Interviewer: The target is an S1 motif domain-containing protein: METTVVTPGQRLGYSEEYASGTGTYERNGILYASVVGMRRIVPSVKDDQLPTLIVEREKEQSAVPGVHSVVTGKVIRVTPSQAVVAIMVVGDSLCKEDFLGVIRTQDVRATEKDQVKIYNSFRPGDIVRAEVISLGDARSYYLSTAKNELGVIFATSVAGATMIPISWQSMQCPKTKTIEYRKCAKPF

The starting minibinder has 66 residues: QYENFFKISDLFNRLKDKLAAAKSKEEKEEHYENGSDELAEISKGVSRLFAVEAREMLDEIYKEAQ

Here is the predicted structure of the unmutated complex.
Amino acid sequence: METTVVTPGQRLGYSEEYASGTGTYERNGILYASVVGMRRIVPSVKDDQLPTLIVEREKEQSAVPGVHSVVTGKVIRVTPSQAVVAIMVVGDSLCKEDFLGVIRTQDVRATEKDQVKIYNSFRPGDIVRAEVISLGDARSYYLSTAKNELGVIFATSVAGATMIPISWQSMQCPKTKTIEYRKCAKPF
Amino acid sequence: QYENFFKISDLFNRLKDKLAAAKSKEEKEEHYENGSDELAEISKGVSRLFAVEAREMLDEIYKEAQ
């Protein structure tokens, strides 16, 4: 049986074919992953018992950011000169430790760097996609969103709604129609 | 691509509303599970990277509703 990494909510199979095991849940006759991990089939001991489907968590190895890694993180703090990001994902692997990254004003976009205002690019709570451009001082990474595919992926408006990007530099709250500025990742 | 982003954003806003209205931990868990199922279906049409990003946002929404 092929083993692949699955994510929470991913459909794994039918309860008619598999018993629900560790790391799975059943809904409407379908088994889903409840955690990130490796899909495995545990054979039954008896012929009249279904094999058990489990999702086994990745052992210990936390992904570590390196230069040129694409990371996903949550903006936890902004200042006039930088946004501080708690790195959550390196590539498509979970990062268990709380590595920090910093996006400096010069690293927000490729052009007109002296026109960048951090508060018009990022806000606390934003989910951002960024690239590691260097190792900073101890315990921090320098990040860039200068490429079109990098920047804010998800942001919550002041009214509490998840916004929709309407341009590379703006998002709109679907509830109030108010426009807020963010440096948006290309959604395509 | 763009259509799937709108579906996911709509899912998140519906989930936020349902979690805010929920009166029990069991209702909140049910709403999370339903949202997770729907996200998994939408995620079939998106890149692996975007699917991971959307799942992290789903989990943040649930965490903030506790």

Where do they meet?

Designer: Binder helices 1 and 3 cover target strands bearing Val89, Ile153, Phe154 and Ile164, with polar and charged residues nearby. All structures and outcomes here are computed, and none has been measured.

Interviewer: The first mutant changes phenylalanine 12 to leucine in helix 1 and arginine 48 to methionine in helix 3. Phe12 touches target Phe154 and Thr162, while Arg48 pairs with target Asp92.

Designer: It comes out far behind the start, with no reliable placement on the target. Losing either the ring or the salt bridge could be responsible.

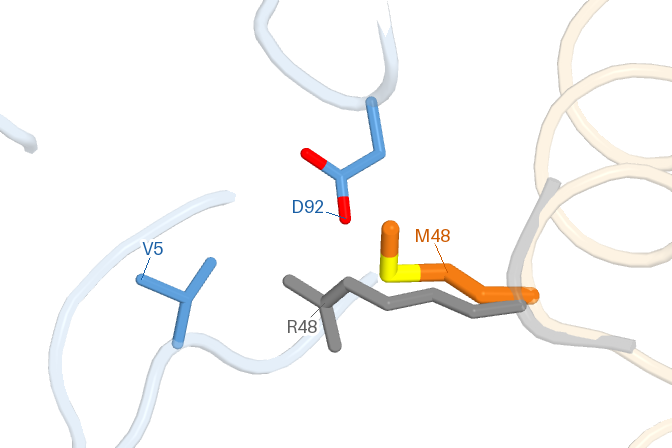
Arginine 48 to methionine near target Val5 and Asp92, with the old side chain gray, the new orange and target residues blue. Dashes in these pictures mark polar contacts in a single prediction; the discussion ignores those that don't recur across predictions.

Interviewer: What about phenylalanine 50 to serine with arginine 55 to valine, in helix 3? Phe50 meets target Ile153 and Phe154, and Arg55 meets target Thr7.

Designer: The prediction puts it far behind, without a dependable pose. Serine may leave a hydrophobic patch uncovered, and valine suits helices poorly, but their effects can't be separated.

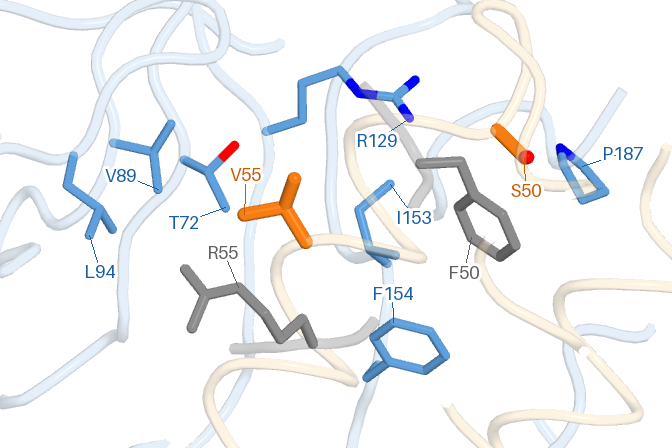
Phenylalanine 50 to serine and arginine 55 to valine, with target Val89, Ile153 and Phe154.

Interviewer: And isoleucine 8 to valine, where helix 1 rests against target Phe154?

Designer: That comes out about level, so the start stays. Valine still reaches Phe154, suggesting the extra carbon matters little.

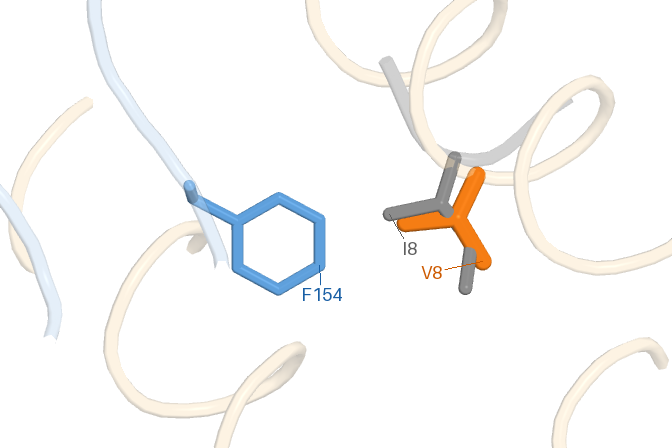
Isoleucine 8 to valine beside target Phe154.

Interviewer: Take arginine 55 to phenylalanine, at the contact with target Thr7.

Designer: It roughly ties and isn't kept. The ring lies against target Val5 and Thr7, so a positive charge seems unnecessary here.

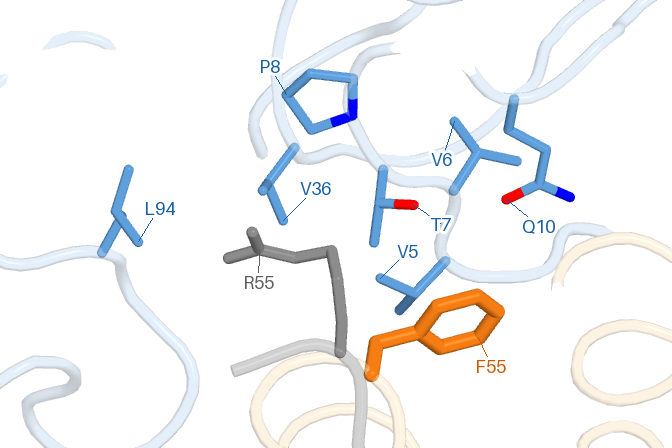
Arginine 55 to phenylalanine near target Val5 and Thr7.

Interviewer: How about phenylalanine 12 to leucine alone, against target Phe154 and Thr162?

Designer: This falls far behind, and no convincing complex emerges. That substitution alone is enough for a loss like the first mutant's. Leucine is hydrophobic too, but probably can't replace the broad aromatic face.

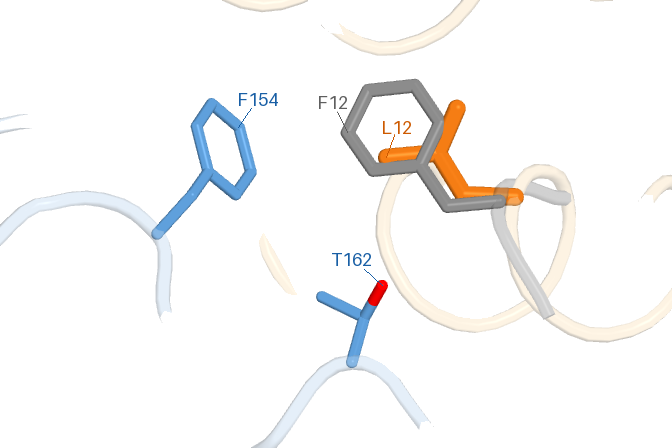
Phenylalanine 12 to leucine beside target Phe154 and Thr162.

Interviewer: Next come phenylalanine 5 to aspartate and glutamate 64 to glutamine. Phe5, in helix 1, touches target Phe154 and Pro165; Glu64, in helix 3, has no consistent partner.

Designer: The pair lands far behind, its placement uncertain. Burying a charge against hydrophobic residues is the likelier cause, though neither substitution is isolated.

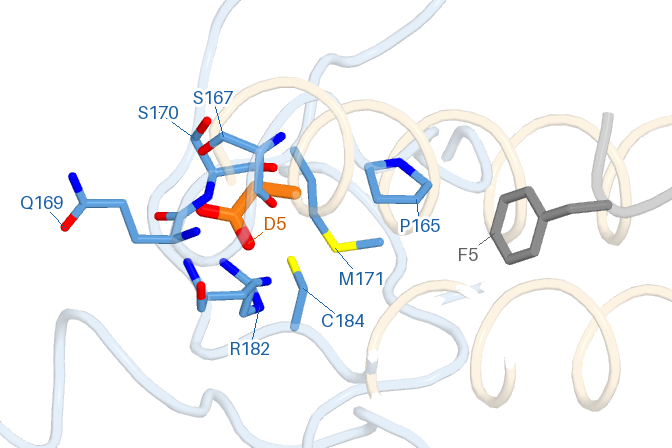
Phenylalanine 5 to aspartate near target Pro165 and Met171.

Interviewer: What of asparagine 34 to methionine? That helix 2 residue makes no lasting target contact.

Designer: It trails far behind in the prediction and has no trustworthy pose. The contacts don't explain why.

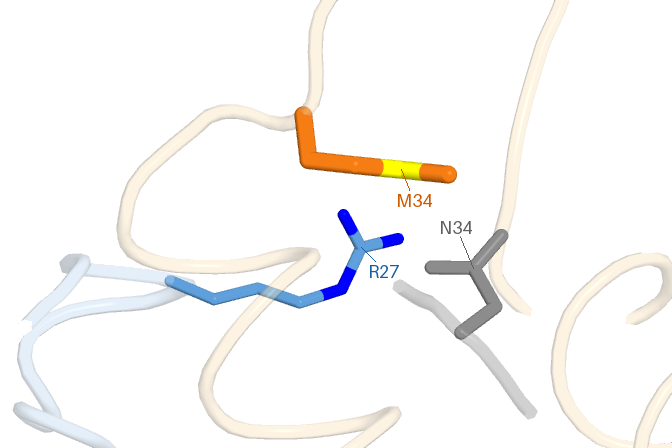
Asparagine 34 to methionine, with target Arg27.

Interviewer: And serine 9 to leucine, in helix 1? The serine only grazes target Thr162, Met163 and Ile164.

Designer: That comes out ahead and becomes the best design so far. Leucine settles against target Phe154 and Ile164, probably filling a hydrophobic gap that the small, polar serine leaves open. A few contacts lapse elsewhere, including binder Phe5's with target Phe154.

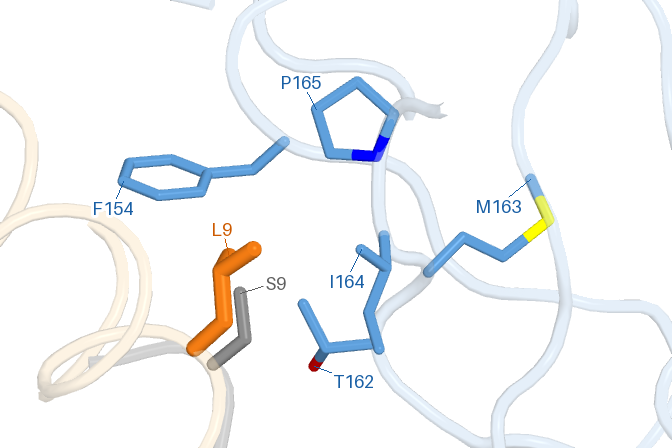
Serine 9 to leucine among target Phe154, Thr162 and Ile164.

Interviewer: With Leu9 kept, consider asparagine 13 to serine and glutamate 53 to phenylalanine. Asn13 hydrogen-bonds to the backbone of target Thr162. Glu53, in helix 3, bonds to target Thr72 and forms a salt bridge with Arg129.

Designer: The mutant drops far behind, lacking a credible pose. Serine may be too short to reach the backbone, and phenylalanine can't supply glutamate's polar interactions. Either could matter.

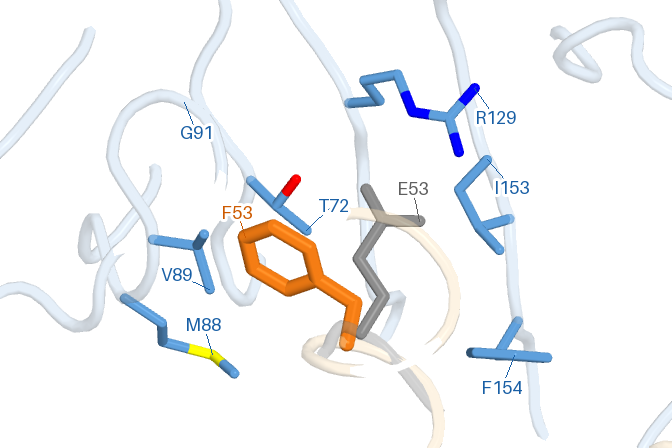
Glutamate 53 to phenylalanine near target Thr72 and Arg129.

Interviewer: What about leucine 49 to glutamate with valine 52 to phenylalanine, in helix 3? Leu49 touches target Asp92 and Arg129, and Val52 touches target Val89.

Designer: Far behind, with the binder's position unresolved. Glutamate might repel target Asp92, or the ring might crowd a space that fits valine.

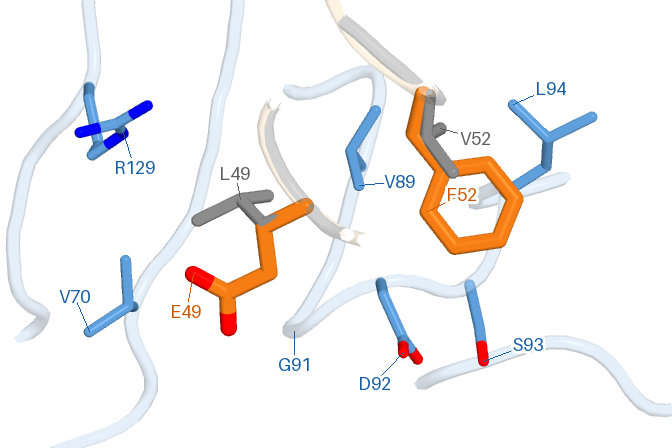
Leucine 49 to glutamate and valine 52 to phenylalanine near target Val89, Asp92 and Arg129.

Interviewer: Then phenylalanine 12 to lysine with phenylalanine 50 to tryptophan? Both original rings lean on target Phe154.

Designer: Together they finish far behind, and no clear arrangement is predicted. Given the leucine result, losing Phe12 could suffice, so tryptophan's effect remains unknown.

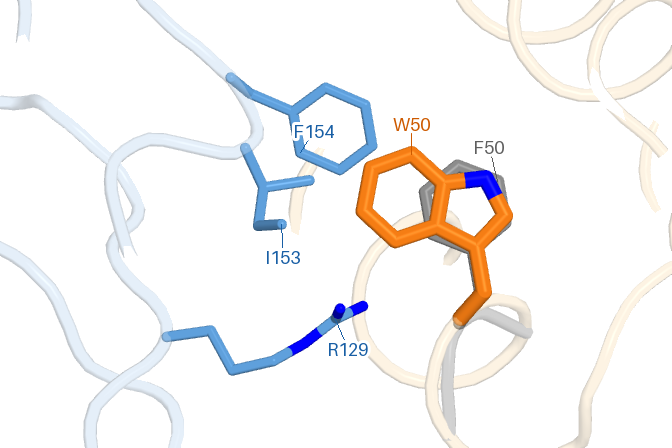
Phenylalanine 50 to tryptophan beside target Arg129, Ile153 and Phe154.

Interviewer: Another mutant combines phenylalanine 12 to aspartate with lysine 16 to arginine. A turn beyond Phe12's contact with target Phe154, Lys16 hydrogen-bonds to target Thr156, Thr162 and the Gly160 backbone.

Designer: It ranks far behind and can't be placed reliably. A carboxylate probably suits the ring's site poorly, which prevents judging arginine separately.

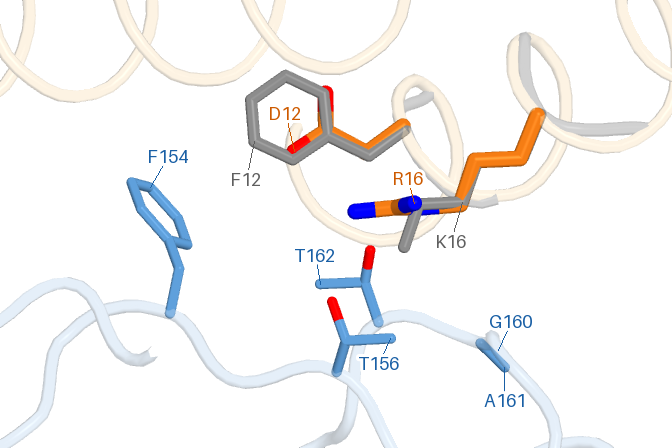
Phenylalanine 12 to aspartate and lysine 16 to arginine near target Phe154, Thr156 and Thr162.

Interviewer: Suppose phenylalanine 12 to leucine, at target Phe154, comes with aspartate 17 to glutamate. Asp17, also in helix 1, pairs with target Lys175.

Designer: That ends up far behind, without a settled pose. Glutamate preserves the charge, but apparently doesn't make up for the missing ring.

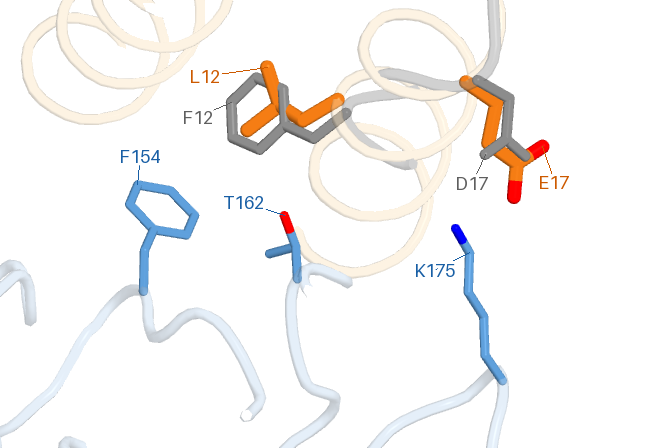
Phenylalanine 12 to leucine and aspartate 17 to glutamate, with target Phe154, Thr162 and Lys175.

Interviewer: How about phenylalanine 5 to tyrosine with glutamate 60 to isoleucine? Phe5 now touches target Pro165 and Pro187, and Glu60, in helix 3, forms a salt bridge with target Lys74.

Designer: The prediction puts this far ahead, and both substitutions join the best design so far. Tyr5 hydrogen-bonds to the backbone of target Ile153 and nestles among Phe154, Pro165, Pro187 and Phe188. Ile60 gives up the salt bridge and only brushes target Lys74 and Ile127. A hydroxyl anchoring the ring is a plausible explanation, but the credit belongs to the pair.

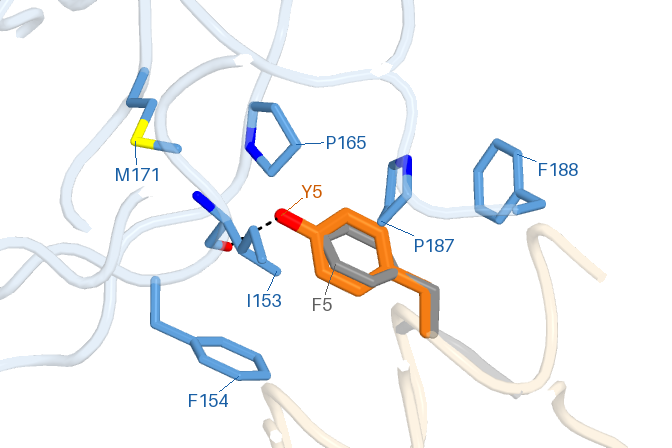
Phenylalanine 5 to tyrosine among target Ile153, Phe154, Pro165 and Pro187.

Interviewer: And glutamate 56 to aspartate, where helix 3 lies against target Met88 and Leu94?

Designer: It falls far behind, leaving the pose in doubt. The charge is unchanged, so shorter reach or aspartate's weaker preference for helices may be the cause.

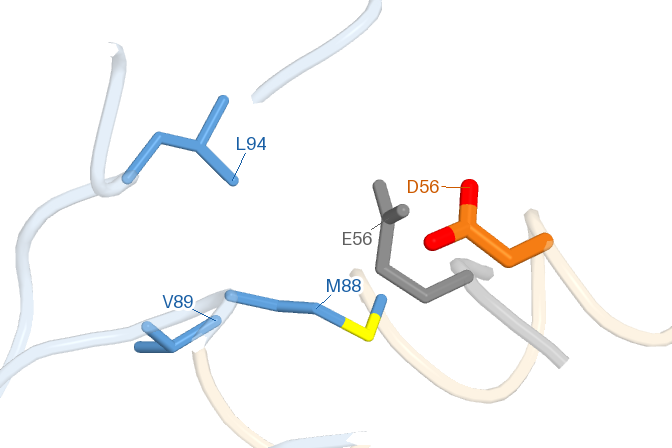
Glutamate 56 to aspartate near target Met88 and Leu94.

Interviewer: What does lysine 16 to threonine do, given the lysine's bonds to target Thr156, Gly160 and Thr162?

Designer: The result is about even, and lysine stays. Threonine loses those bonds and just skims target Gly160. They may be worth little overall because water competes for the same groups.

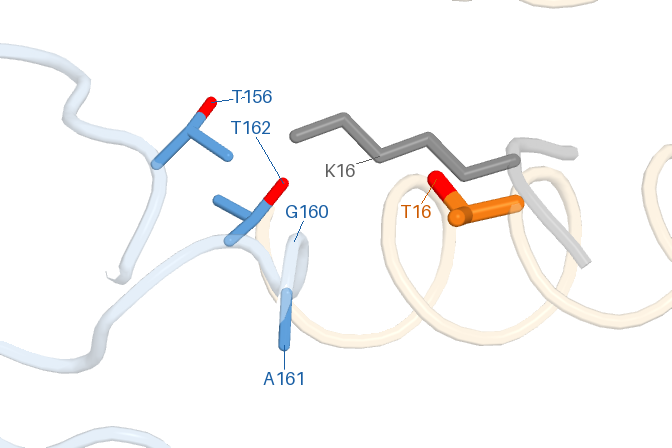
Lysine 16 to threonine near target Thr156, Gly160 and Thr162.

Interviewer: Consider glutamine 1 to serine with phenylalanine 50 to leucine. Gln1, at the binder's tip, now has no regular partner, while Phe50 touches target Ile153 and Phe154.

Designer: This comes out ahead, and both are kept. Ser1 lightly touches target Phe188, and Leu50 only grazes target Arg129, Ile153, Phe154 and Pro187. Binder Leu9 gains contact with target Thr162. A smaller residue 50 might let its neighbors settle, but the contacts don't establish why the pair helps.

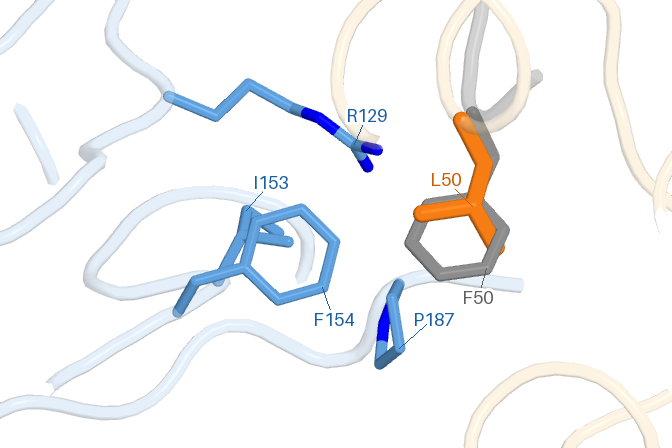
Phenylalanine 50 to leucine near target Arg129, Ile153 and Phe154.

Interviewer: Which design is best overall?

Designer: The one carrying Ser1, Tyr5, Leu9, Leu50 and Ile60, which comes out far ahead of the start with a confidently predicted interface: SYENYFKILDLFNRLKDKLAAAKSKEEKEEHYENGSDELAEISKGVSRLLAVEAREMLDIIYKEAQ

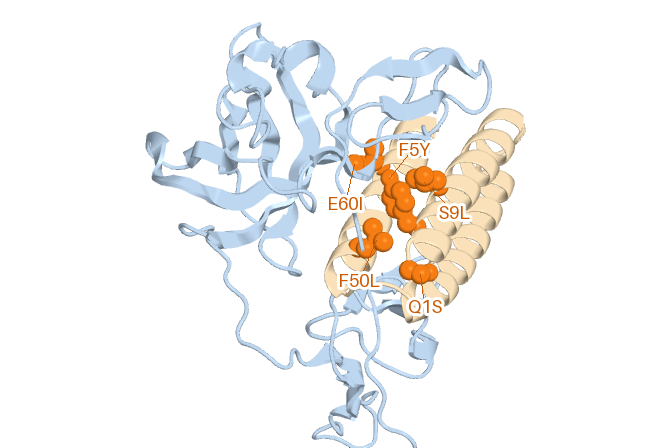
The final complex, with the target pale blue, the binder pale orange and side chains differing from the start as orange spheres.

Interviewer: So what does this target want from a binder?

Designer: The predictions favor hydrophobic packing around target Phe154 and Ile164. On binder helix 1, that means phenylalanine at 12, leucine at 9, and isoleucine or valine at 8. They also favor tyrosine at 5, bonded to the target backbone, and leucine at 50, though each arrives with a second substitution.

On helix 3, they favor glutamate over aspartate at 56. Paired substitutions more tentatively support keeping Leu49, a compact Val52, and Glu53 facing target Arg129, along with helix 1's Asn13. Binder position 16 tolerates threonine, and 55 tolerates phenylalanine. The predictions argue against removing the ring at 12, shortening 56, putting methionine at 34 and, less certainly, placing a charge at 5 or serine at 50.